# Designing a minibinder for a helix-turn-helix regulator

The target is a helix-turn-helix transcriptional regulator from Bacillales.

Target sequence: MIKREHTPLEKLYSHLEEESPGKRIRKARLDKNLYLYELAELAGLTPEEISHIERGFVKIPKPKTVKKLAKVLSKPIWYLGCYDKLPEKTIGQKLKKARLYHAHTLSDAAKYLGVNERSIRNWEKDARKPLPDNLKKLEKYFGVLK

Starting minibinder: QEERLSPEGLRELMRVMEETVDDIRAVVAFGRAIKELRGRETVSESEILALMEKHGVDAEKARRIFRETLEETVRLAAQ

Predicted structure:
């Protein structure tokens, strides 16, 4: 006996907002026709980790997790992390945005730029202005936002 | 009575199960069952449940989750 099923997921999918990392990750996964467990295997994550992110139980996935998913899903890190929505009006805001576009922790950014992690933290708060030599490094670092 | 499902129907059930079912082990078992049955024009409910049991899901739990997912899938299609 053959039974034709409706395509109810199109109705679910049409209501998905791309306002969160979980929603963007789920959309990208479904676009690649990957089951949850298949994405988990390819990305080196557990199905539970991905399920918790997709359902919104984990609202801010770790940068390393976003990077792993971005590679498998063929999407920019900034898209899956929703980093495109971050402000970049101040140098501090632009630094945080660029750091997340790189999938860097504060420690990763400090090592990459050759500066103290405290400097990254202070610049991101707009508590200190970078000196000219460091501003040149940051300007290059900001290139990821283009 | 026994449901028969197309590959498309199984994919739709899988997507609904992934979003709504809390028991991740059951979700994984269902996905593995679908993969083992690939290439079939249709599959029966009993074949799916047997494979979910093979993958470690209690038979009664597998049946309950399958039926609840099917009901939710139908409900969503009617909106």
């Amino acid at each position: 006996m053959i039974k034709r099923e409706h395509t109810p997921l199109e109705k679910l999918y049409s209501h998905l907002e791309e306002e969160s990392p979980g929603k963007r990750i789920r959309k990208a996964r479904l676009d690649k026709n990957l089951y949850l467990y298949e994405l988990a295997e390819l990305a080196g994550l557990t199905p539970e980790e991905i399920s918790h992110i997709e359902r919104g139980f984990v609202k801010i996935p770790k940068p390393k997790t976003v990077k792993k998913l971005a590679k498998v899903l063929s999407k920019p890190i900034w898209y899956l992390g929703c980093y495109d929505k971050l402000p970049e009006k101040t140098i501090g805001q632009k630094l945080k945005k660029a750091r997340l576009y790189h999938a860097h922790t504060l420690s990763d950014a400090a090592k990459y730029l050759g500066v103290n992690e405290r400097s990254i933290r202070n610049w991101e708060k707009d508590a200190r202005k970078p000196l000219p030599d460091n501003l040149k490094k940051l300007e290059k670092y900001f290139g990821v936002l283009k | 009575q026994e449901e028969r499902l197309s590959p498309e129907g199984l994919r739709e059930l899988m997507r609904v199960m992934e979003e709504t079912v809390d028991d991740i082990r059951a979700v994984v078992a269902f996905g593995r069952a679908i993969k083992e049955l690939r290439g079939r024009e249709t599959v029966s409910e009993s074949e799916i449940l047997a494979l979910m049991e093979k993958h470690g899901v209690d038979a009664e739990k597998a049946r309950r989750i399958f039926r609840e997912t099917l009901e939710e899938t139908v409900r969503l299609a009617a909106q």

Every structure and binding outcome here is a prediction from a modeled interface, not a measurement.

## The binder's helices and loops

Design 1. If the starting binder carried Glu19→Asp and Ile24→Asp, would its predicted binding get stronger?

Result: No, it would weaken greatly, so the start remains the working design. Binder Glu19 forms a salt bridge with target Arg26, and binder Ile24 rests against target Pro47 and Glu48. The variant cannot be placed reliably. One plausible cause is that Asp24 puts a negative charge beside that glutamate and removes nonpolar packing.

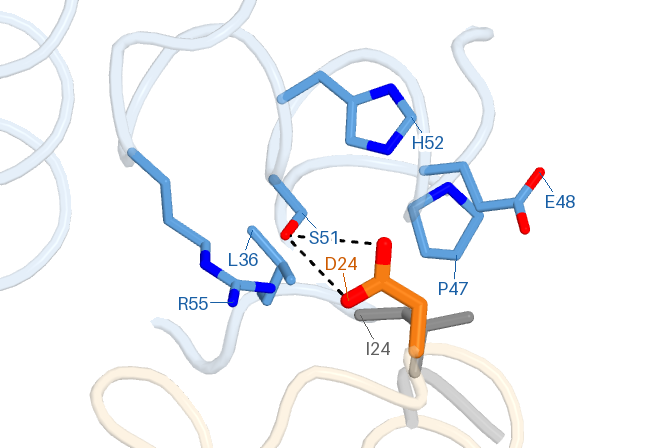
Ile24→Asp, with the old side chain gray, the new one orange, and target residues including Pro47 and Glu48 blue. Each close-up shows one of several predicted models, with close polar atoms joined by dashes; the text goes by what most predictions agree on, which may be fewer bonds.

Design 2. Would the Arg4→Asp, Leu76→Met variant be expected to bind less well than the working design?

Result: No, about as well, and it is not adopted. Binder Arg4 touches target Met1, and Leu76, in binder helix 4, touches target Leu12. Neither new residue holds a steady contact, which suggests that both contacts are dispensable.

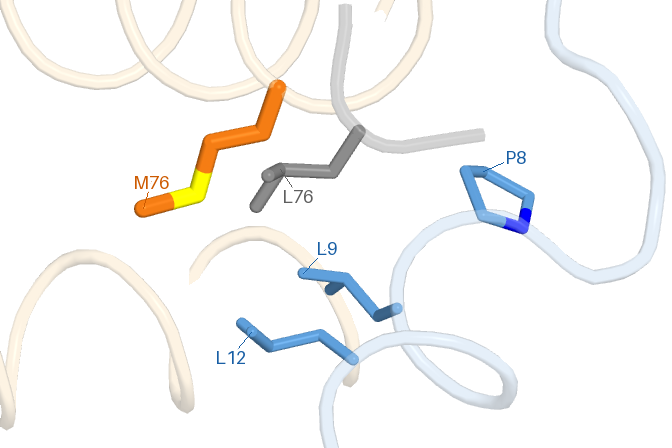
Leu76→Met with target Pro8, Leu9 and Leu12.

Design 3. Do Ile24→Trp and Gly31→Val weaken or strengthen the modeled association?

Result: They weaken it sharply. In binder helix 2, Ile24 meets target Pro47 and Glu48, while Gly31 grazes target Tyr35 and Tyr37. Both replacements add bulk and may hold the helix away, though there is no dependable structure to confirm this.

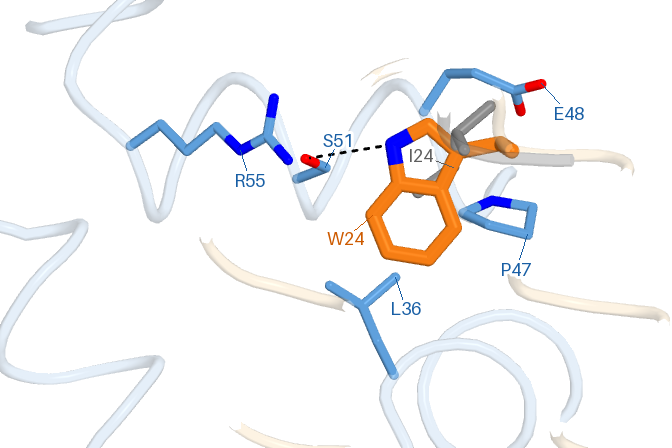
Ile24→Trp with target Leu36, Pro47 and Glu48.

Design 4. What effect do Ser6→Trp and Glu12→Leu have on computed affinity?

Result: It decreases greatly. Beforehand, binder Ser6 has no steady partner and binder Glu12 lies against target Leu9. Leucine might seem suited to that nonpolar neighbor, yet the variant finds no convincing placement. The contacts do not explain the loss.

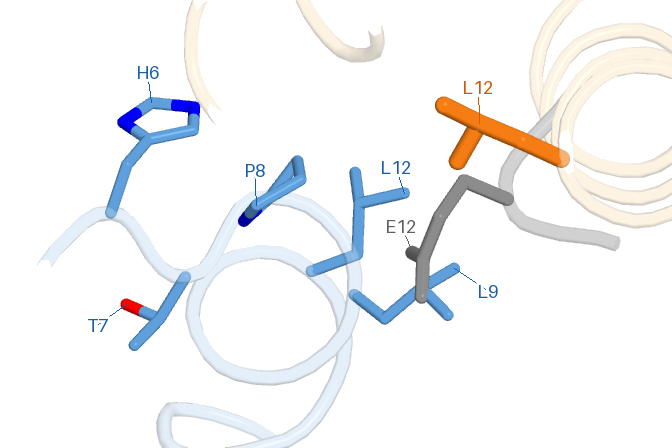
Glu12→Leu with target Pro8, Leu9 and Leu12.

Design 5. Is the Glu19→His, Val21→Ile variant predicted to bind less or more avidly than the working design?

Result: About equally avidly, so nothing is carried forward. Binder His19 gives up the bonds to target Arg26 and Arg55 and leans on target Leu12. Binder Ile21 keeps the backbone hydrogen bond to Arg55, which needs no particular side chain. New contacts from binder Leu76 and Gln79 to target Pro8 and Lys11 may offset the losses.

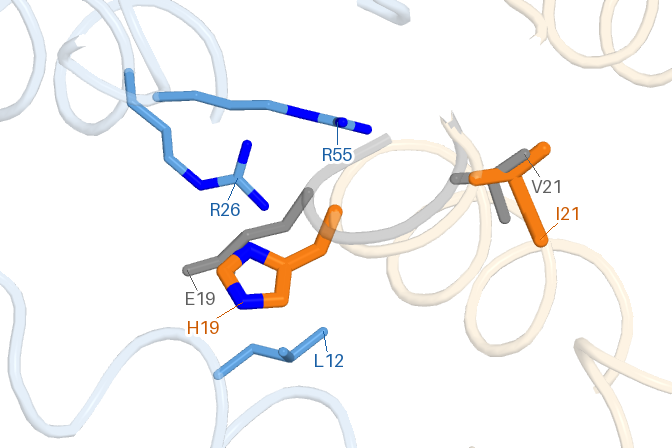
Glu19→His and Val21→Ile with target Leu12, Arg26 and Arg55.

## Around target Arg26, Arg29 and Tyr35

Design 6. Should the pair Arg4→Pro and Met14→Lys be taken up or avoided?

Result: Avoided, as predicted binding drops steeply. Met14, in binder helix 1, lies against target Tyr35, and the variant has no reliable bound arrangement. Lysine may suit that aromatic surface less well than uncharged methionine does. Binder Arg4 appears expendable in design 2, but proline could also distort its loop.

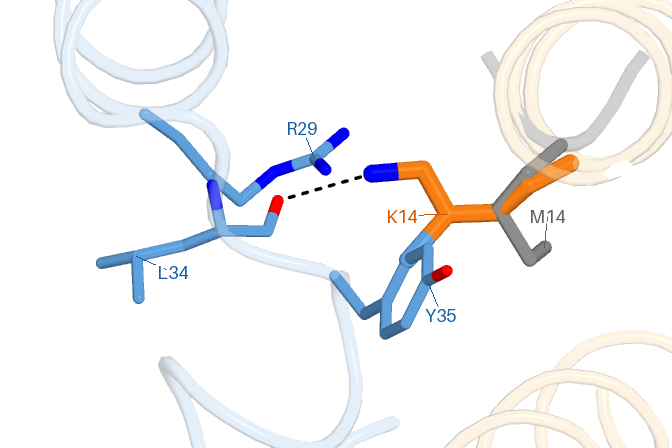
Met14→Lys with target Arg29, Leu34 and Tyr35.

Design 7. If the binder carried Glu18→Tyr and Ala77→Met, would its modeled binding get stronger?

Result: No, it would become far weaker. Binder Glu18 forms a salt bridge with target Arg29 and both touches target Leu36 and hydrogen-bonds to its backbone. Bulky, neutral tyrosine probably cannot fill these roles. No trustworthy complex emerges, however, and enlarging binder Ala77 against target His6 may contribute.

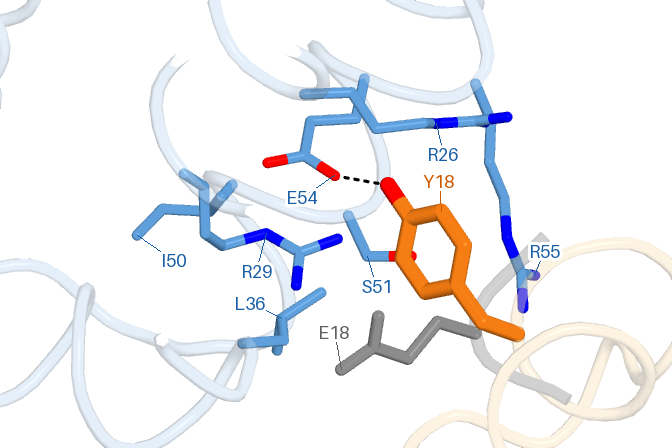
Glu18→Tyr with target Arg26, Arg29, Leu36 and Arg55.

Design 8. Would the Gly31→Met, Lys35→Asn variant be predicted to bind less well than the working design?

Result: Yes, much less well. Binder Gly31 and Lys35 only brush target Tyr37, with the glycine also near target Tyr35, and the variant's placement is uncertain. As in design 3, a side chain at position 31 may crowd the tyrosines, so light contact need not mean spare room.

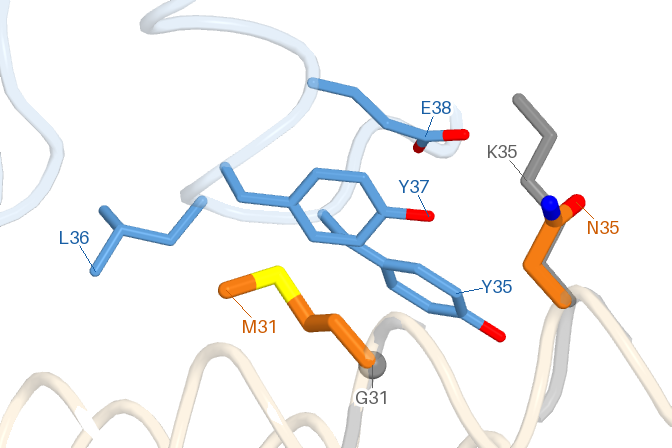
Gly31→Met and Lys35→Asn, laid onto the earlier design's pose, with target Tyr35, Tyr37 and Glu38.

Design 9. Do Glu19→Asp and Ile34→Ala weaken or strengthen the computed association?

Result: They strengthen it, and this becomes the working design. Binder Asp19 keeps the salt bridge to target Arg26 and the backbone hydrogen bond to target Arg55, while binder Ala34 still meets target Tyr35. The binder shifts, losing contact with target Leu9 and pairing its Arg38 with target Glu38. The shorter side chains may permit this reseating, though neither earns the credit alone. Tolerance of Asp19 also points to Asp24 as the likelier problem in design 1.

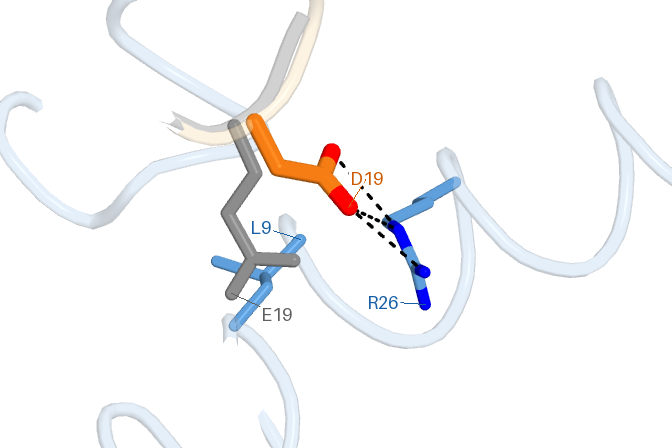
Glu19→Asp with target Leu9 and Arg26, the old binder laid onto the new pose.

## Along target Tyr35, Tyr37 and Pro47

Design 10. How do Ile24→Met and Val28→Ile affect predicted affinity?

Result: It decreases. Both binder positions keep their partners among target Tyr37, Pro47 and Glu48, and the methionine also reaches target Leu36. But the binder moves, and its Arg38 loses the bridge to target Glu38. Extra bulk here may cost an interaction beyond the far end of helix 2.

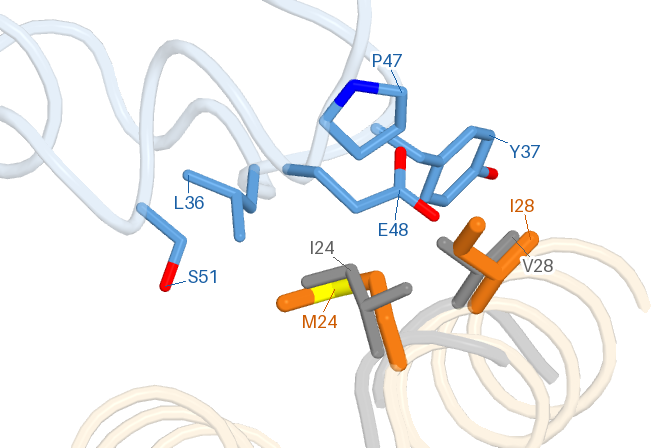
Ile24→Met and Val28→Ile with target Leu36, Tyr37, Pro47 and Glu48.

Design 11. Is the Met14→Phe, Glu68→Arg variant expected to bind less or more avidly?

Result: About equally avidly, and the working design stands. Binder Phe14 covers target Tyr35 as methionine does, and position 68 has no steady contact either way. A shift brings binder Lys35 onto that tyrosine, but breaks binder Arg38's salt bridge and puts binder Glu18 near the like charge of target Glu54. Gains and losses may cancel.

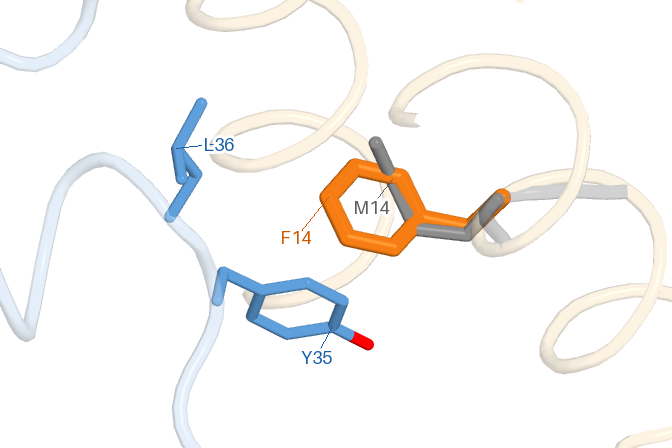
Met14→Phe with target Tyr35 and Leu36, the old binder laid onto the new pose.

Design 12. Should Val21→Thr with Gly31→Lys be adopted or avoided?

Result: Avoided, since computed binding falls sharply. Binder Val21 bonds to target Arg55 through the backbone, which threonine could also do. Suspicion therefore falls on placing a long lysine beside target Tyr35 and Tyr37, although the variant yields no reliable complex to inspect.

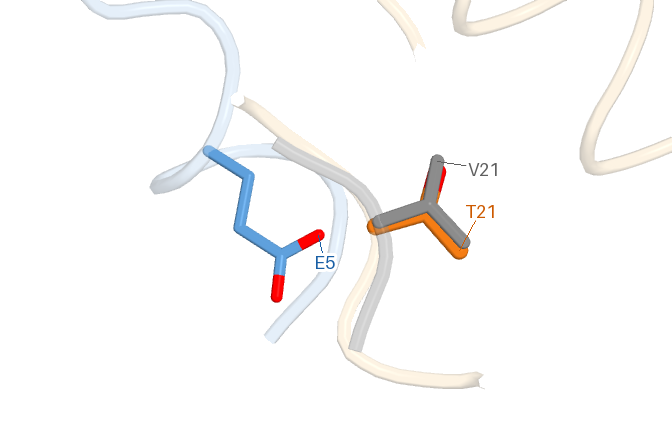
Val21→Thr, laid onto the earlier design's pose, with target Glu5.

Design 13. If the binder carried Lys35→Arg and Arg38→Lys, would its predicted binding get stronger?

Result: Yes, and both replacements join the working design. Binder Arg35 keeps lysine's salt bridge to target Glu38, adds packing against target Tyr35 and Glu38, and hydrogen-bonds to the backbone of target Asn33. The binder shifts, its Glu12 regains target Leu9, and its position 38 loses the bridge to Glu38. Arginine's broad, flat tip can serve several partners, which plausibly outweighs that loss.

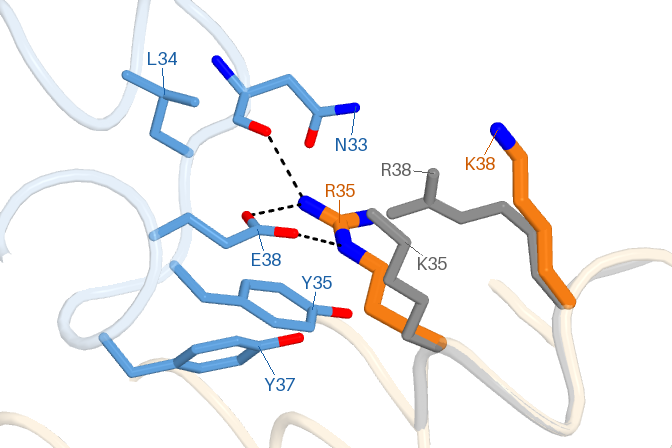
Lys35→Arg and Arg38→Lys with target Asn33, Tyr35 and Glu38, the old binder laid onto the new pose.

## The target's amino terminus and helical face

Design 14. Would the Ser6→Trp, Gly9→Phe variant be expected to bind less well than the working design?

Result: Yes, less well. Binder Ser6 now rests on target Met1, and binder Gly9 skims target Ile2. Neither aromatic replacement finds a firm contact. The binder shifts, and although its Glu12 gains target Tyr13, its Asp19 loses target Arg55 and its Ala34 leaves target Tyr35. Bulk at this edge seems to disturb distant contacts.

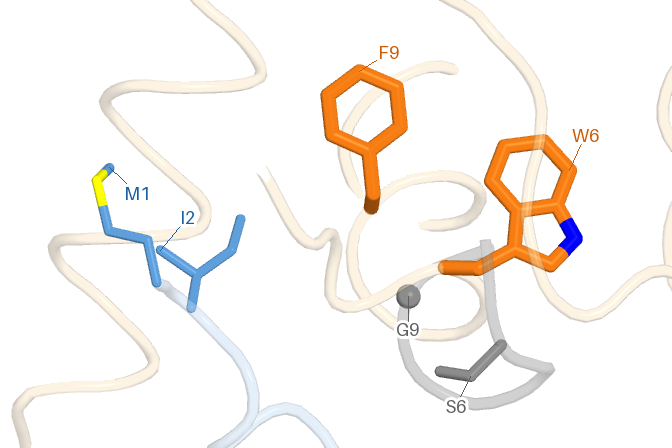
Ser6→Trp and Gly9→Phe with target Met1 and Ile2.

Design 15. Do Val16→Gln and Ile24→Met weaken or strengthen the modeled association?

Result: They do neither and are not kept. Binder position 16 has no steady partner before or after, while binder Met24 again adds target Leu36 to Pro47 and Glu48. This hints that Val28→Ile matters in design 10, although the working design has since changed and no longer has the bridge lost there.

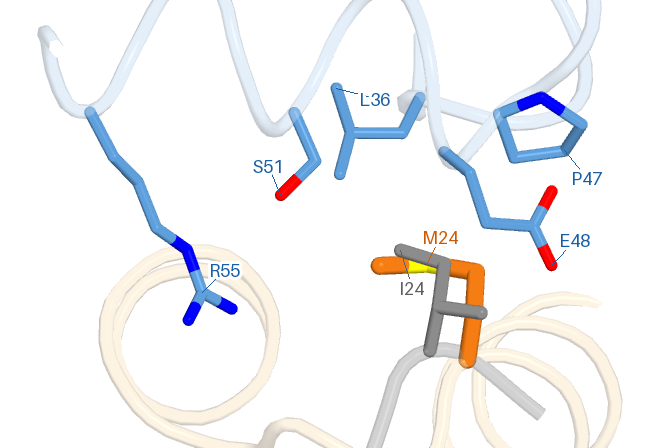
Ile24→Met with target Leu36, Pro47 and Glu48.

Design 16. What do Gly9→Ala and Ala78→Glu do to computed affinity?

Result: They have no discernible effect, so the working design stays. Neither new residue engages the target steadily. Binder Glu12 slips off target Leu9, as it also does in design 15, suggesting that this contact contributes little.

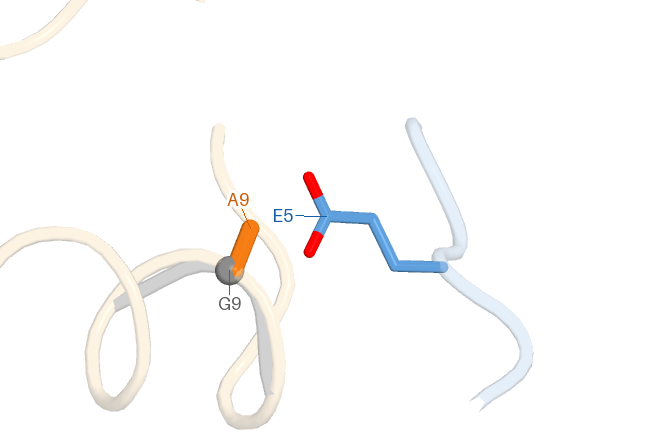
Gly9→Ala with target Glu5, the old binder laid onto the new pose.

Design 17. Is the Glu8→Gln, Arg32→Trp variant predicted to bind less or more avidly?

Result: Less avidly. Binder Arg32 lies along target Tyr37 and forms a salt bridge with target Glu41. Tryptophan preserves the packing but has no charge to offer. Binder position 8 only grazes the target in either form, so the missing bridge is the likelier cause.

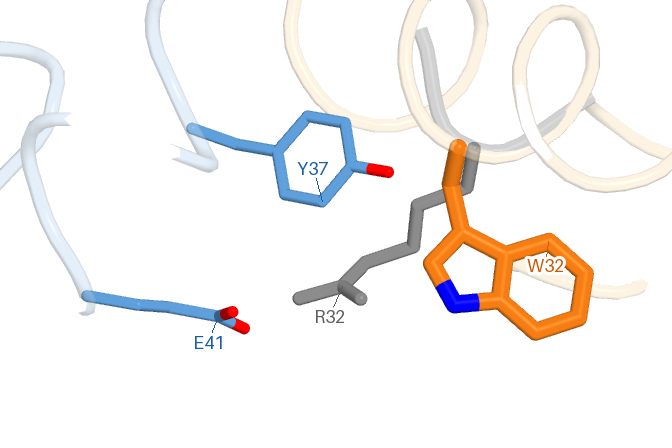
Arg32→Trp with target Tyr37 and Glu41.

Design 18. Should the pair Arg4→Asn and Glu18→Pro be taken up or avoided?

Result: Avoided, because predicted binding drops greatly. Binder Pro18 still touches target Leu36 but loses the hydrogen bond to its backbone and the bridge to target Arg29. Binder Asp19 and Val21 also lose their backbone bonds to target Arg55, perhaps because proline distorts helix 1. Binder position 4 gives up only a glancing contact.

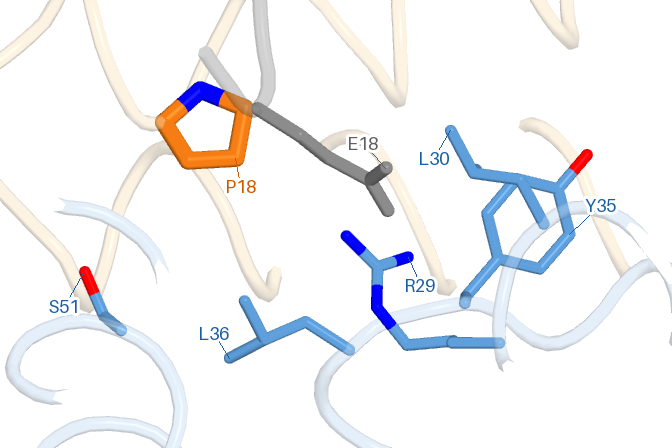
Glu18→Pro with target Arg29, Tyr35 and Leu36.

## The whole interface

The best overall is design 13, which carries Glu19→Asp, Ile34→Ala, Lys35→Arg and Arg38→Lys. It is predicted to bind far better than the start, with a confidently modeled interface.

Final sequence: QEERLSPEGLRELMRVMEDTVDDIRAVVAFGRAARELKGRETVSESEILALMEKHGVDAEKARRIFRETLEETVRLAAQ

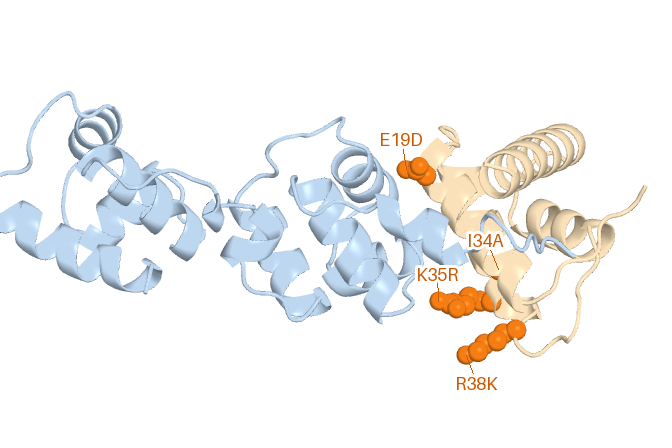
The final complex, with the target pale blue, the binder pale orange, and side chains that differ from the start as orange spheres.

The predictions favor acidic binder residues facing the target's arginines: Glu18 for Arg29, Asp19 for Arg26 and Asp22 for Arg55, although position 19 also tolerates histidine. On binder helix 2 they favor Arg32 and Arg35, which pair with target Glu41 and Glu38 while lying against the target's tyrosines. Modest nonpolar side chains complete the binder's surface: Met14 (or phenylalanine) and Ala34 at target Tyr35, and Ile24 and Val28 around target Pro47.

Because replacements come in pairs, advice on single positions is an inference. With that caution, the predictions favor keeping binder Gly31 and Glu18, and avoiding aspartate or tryptophan at 24, lysine at 14, loss of the positive charge at 32, and large aromatic residues facing the target's amino terminus.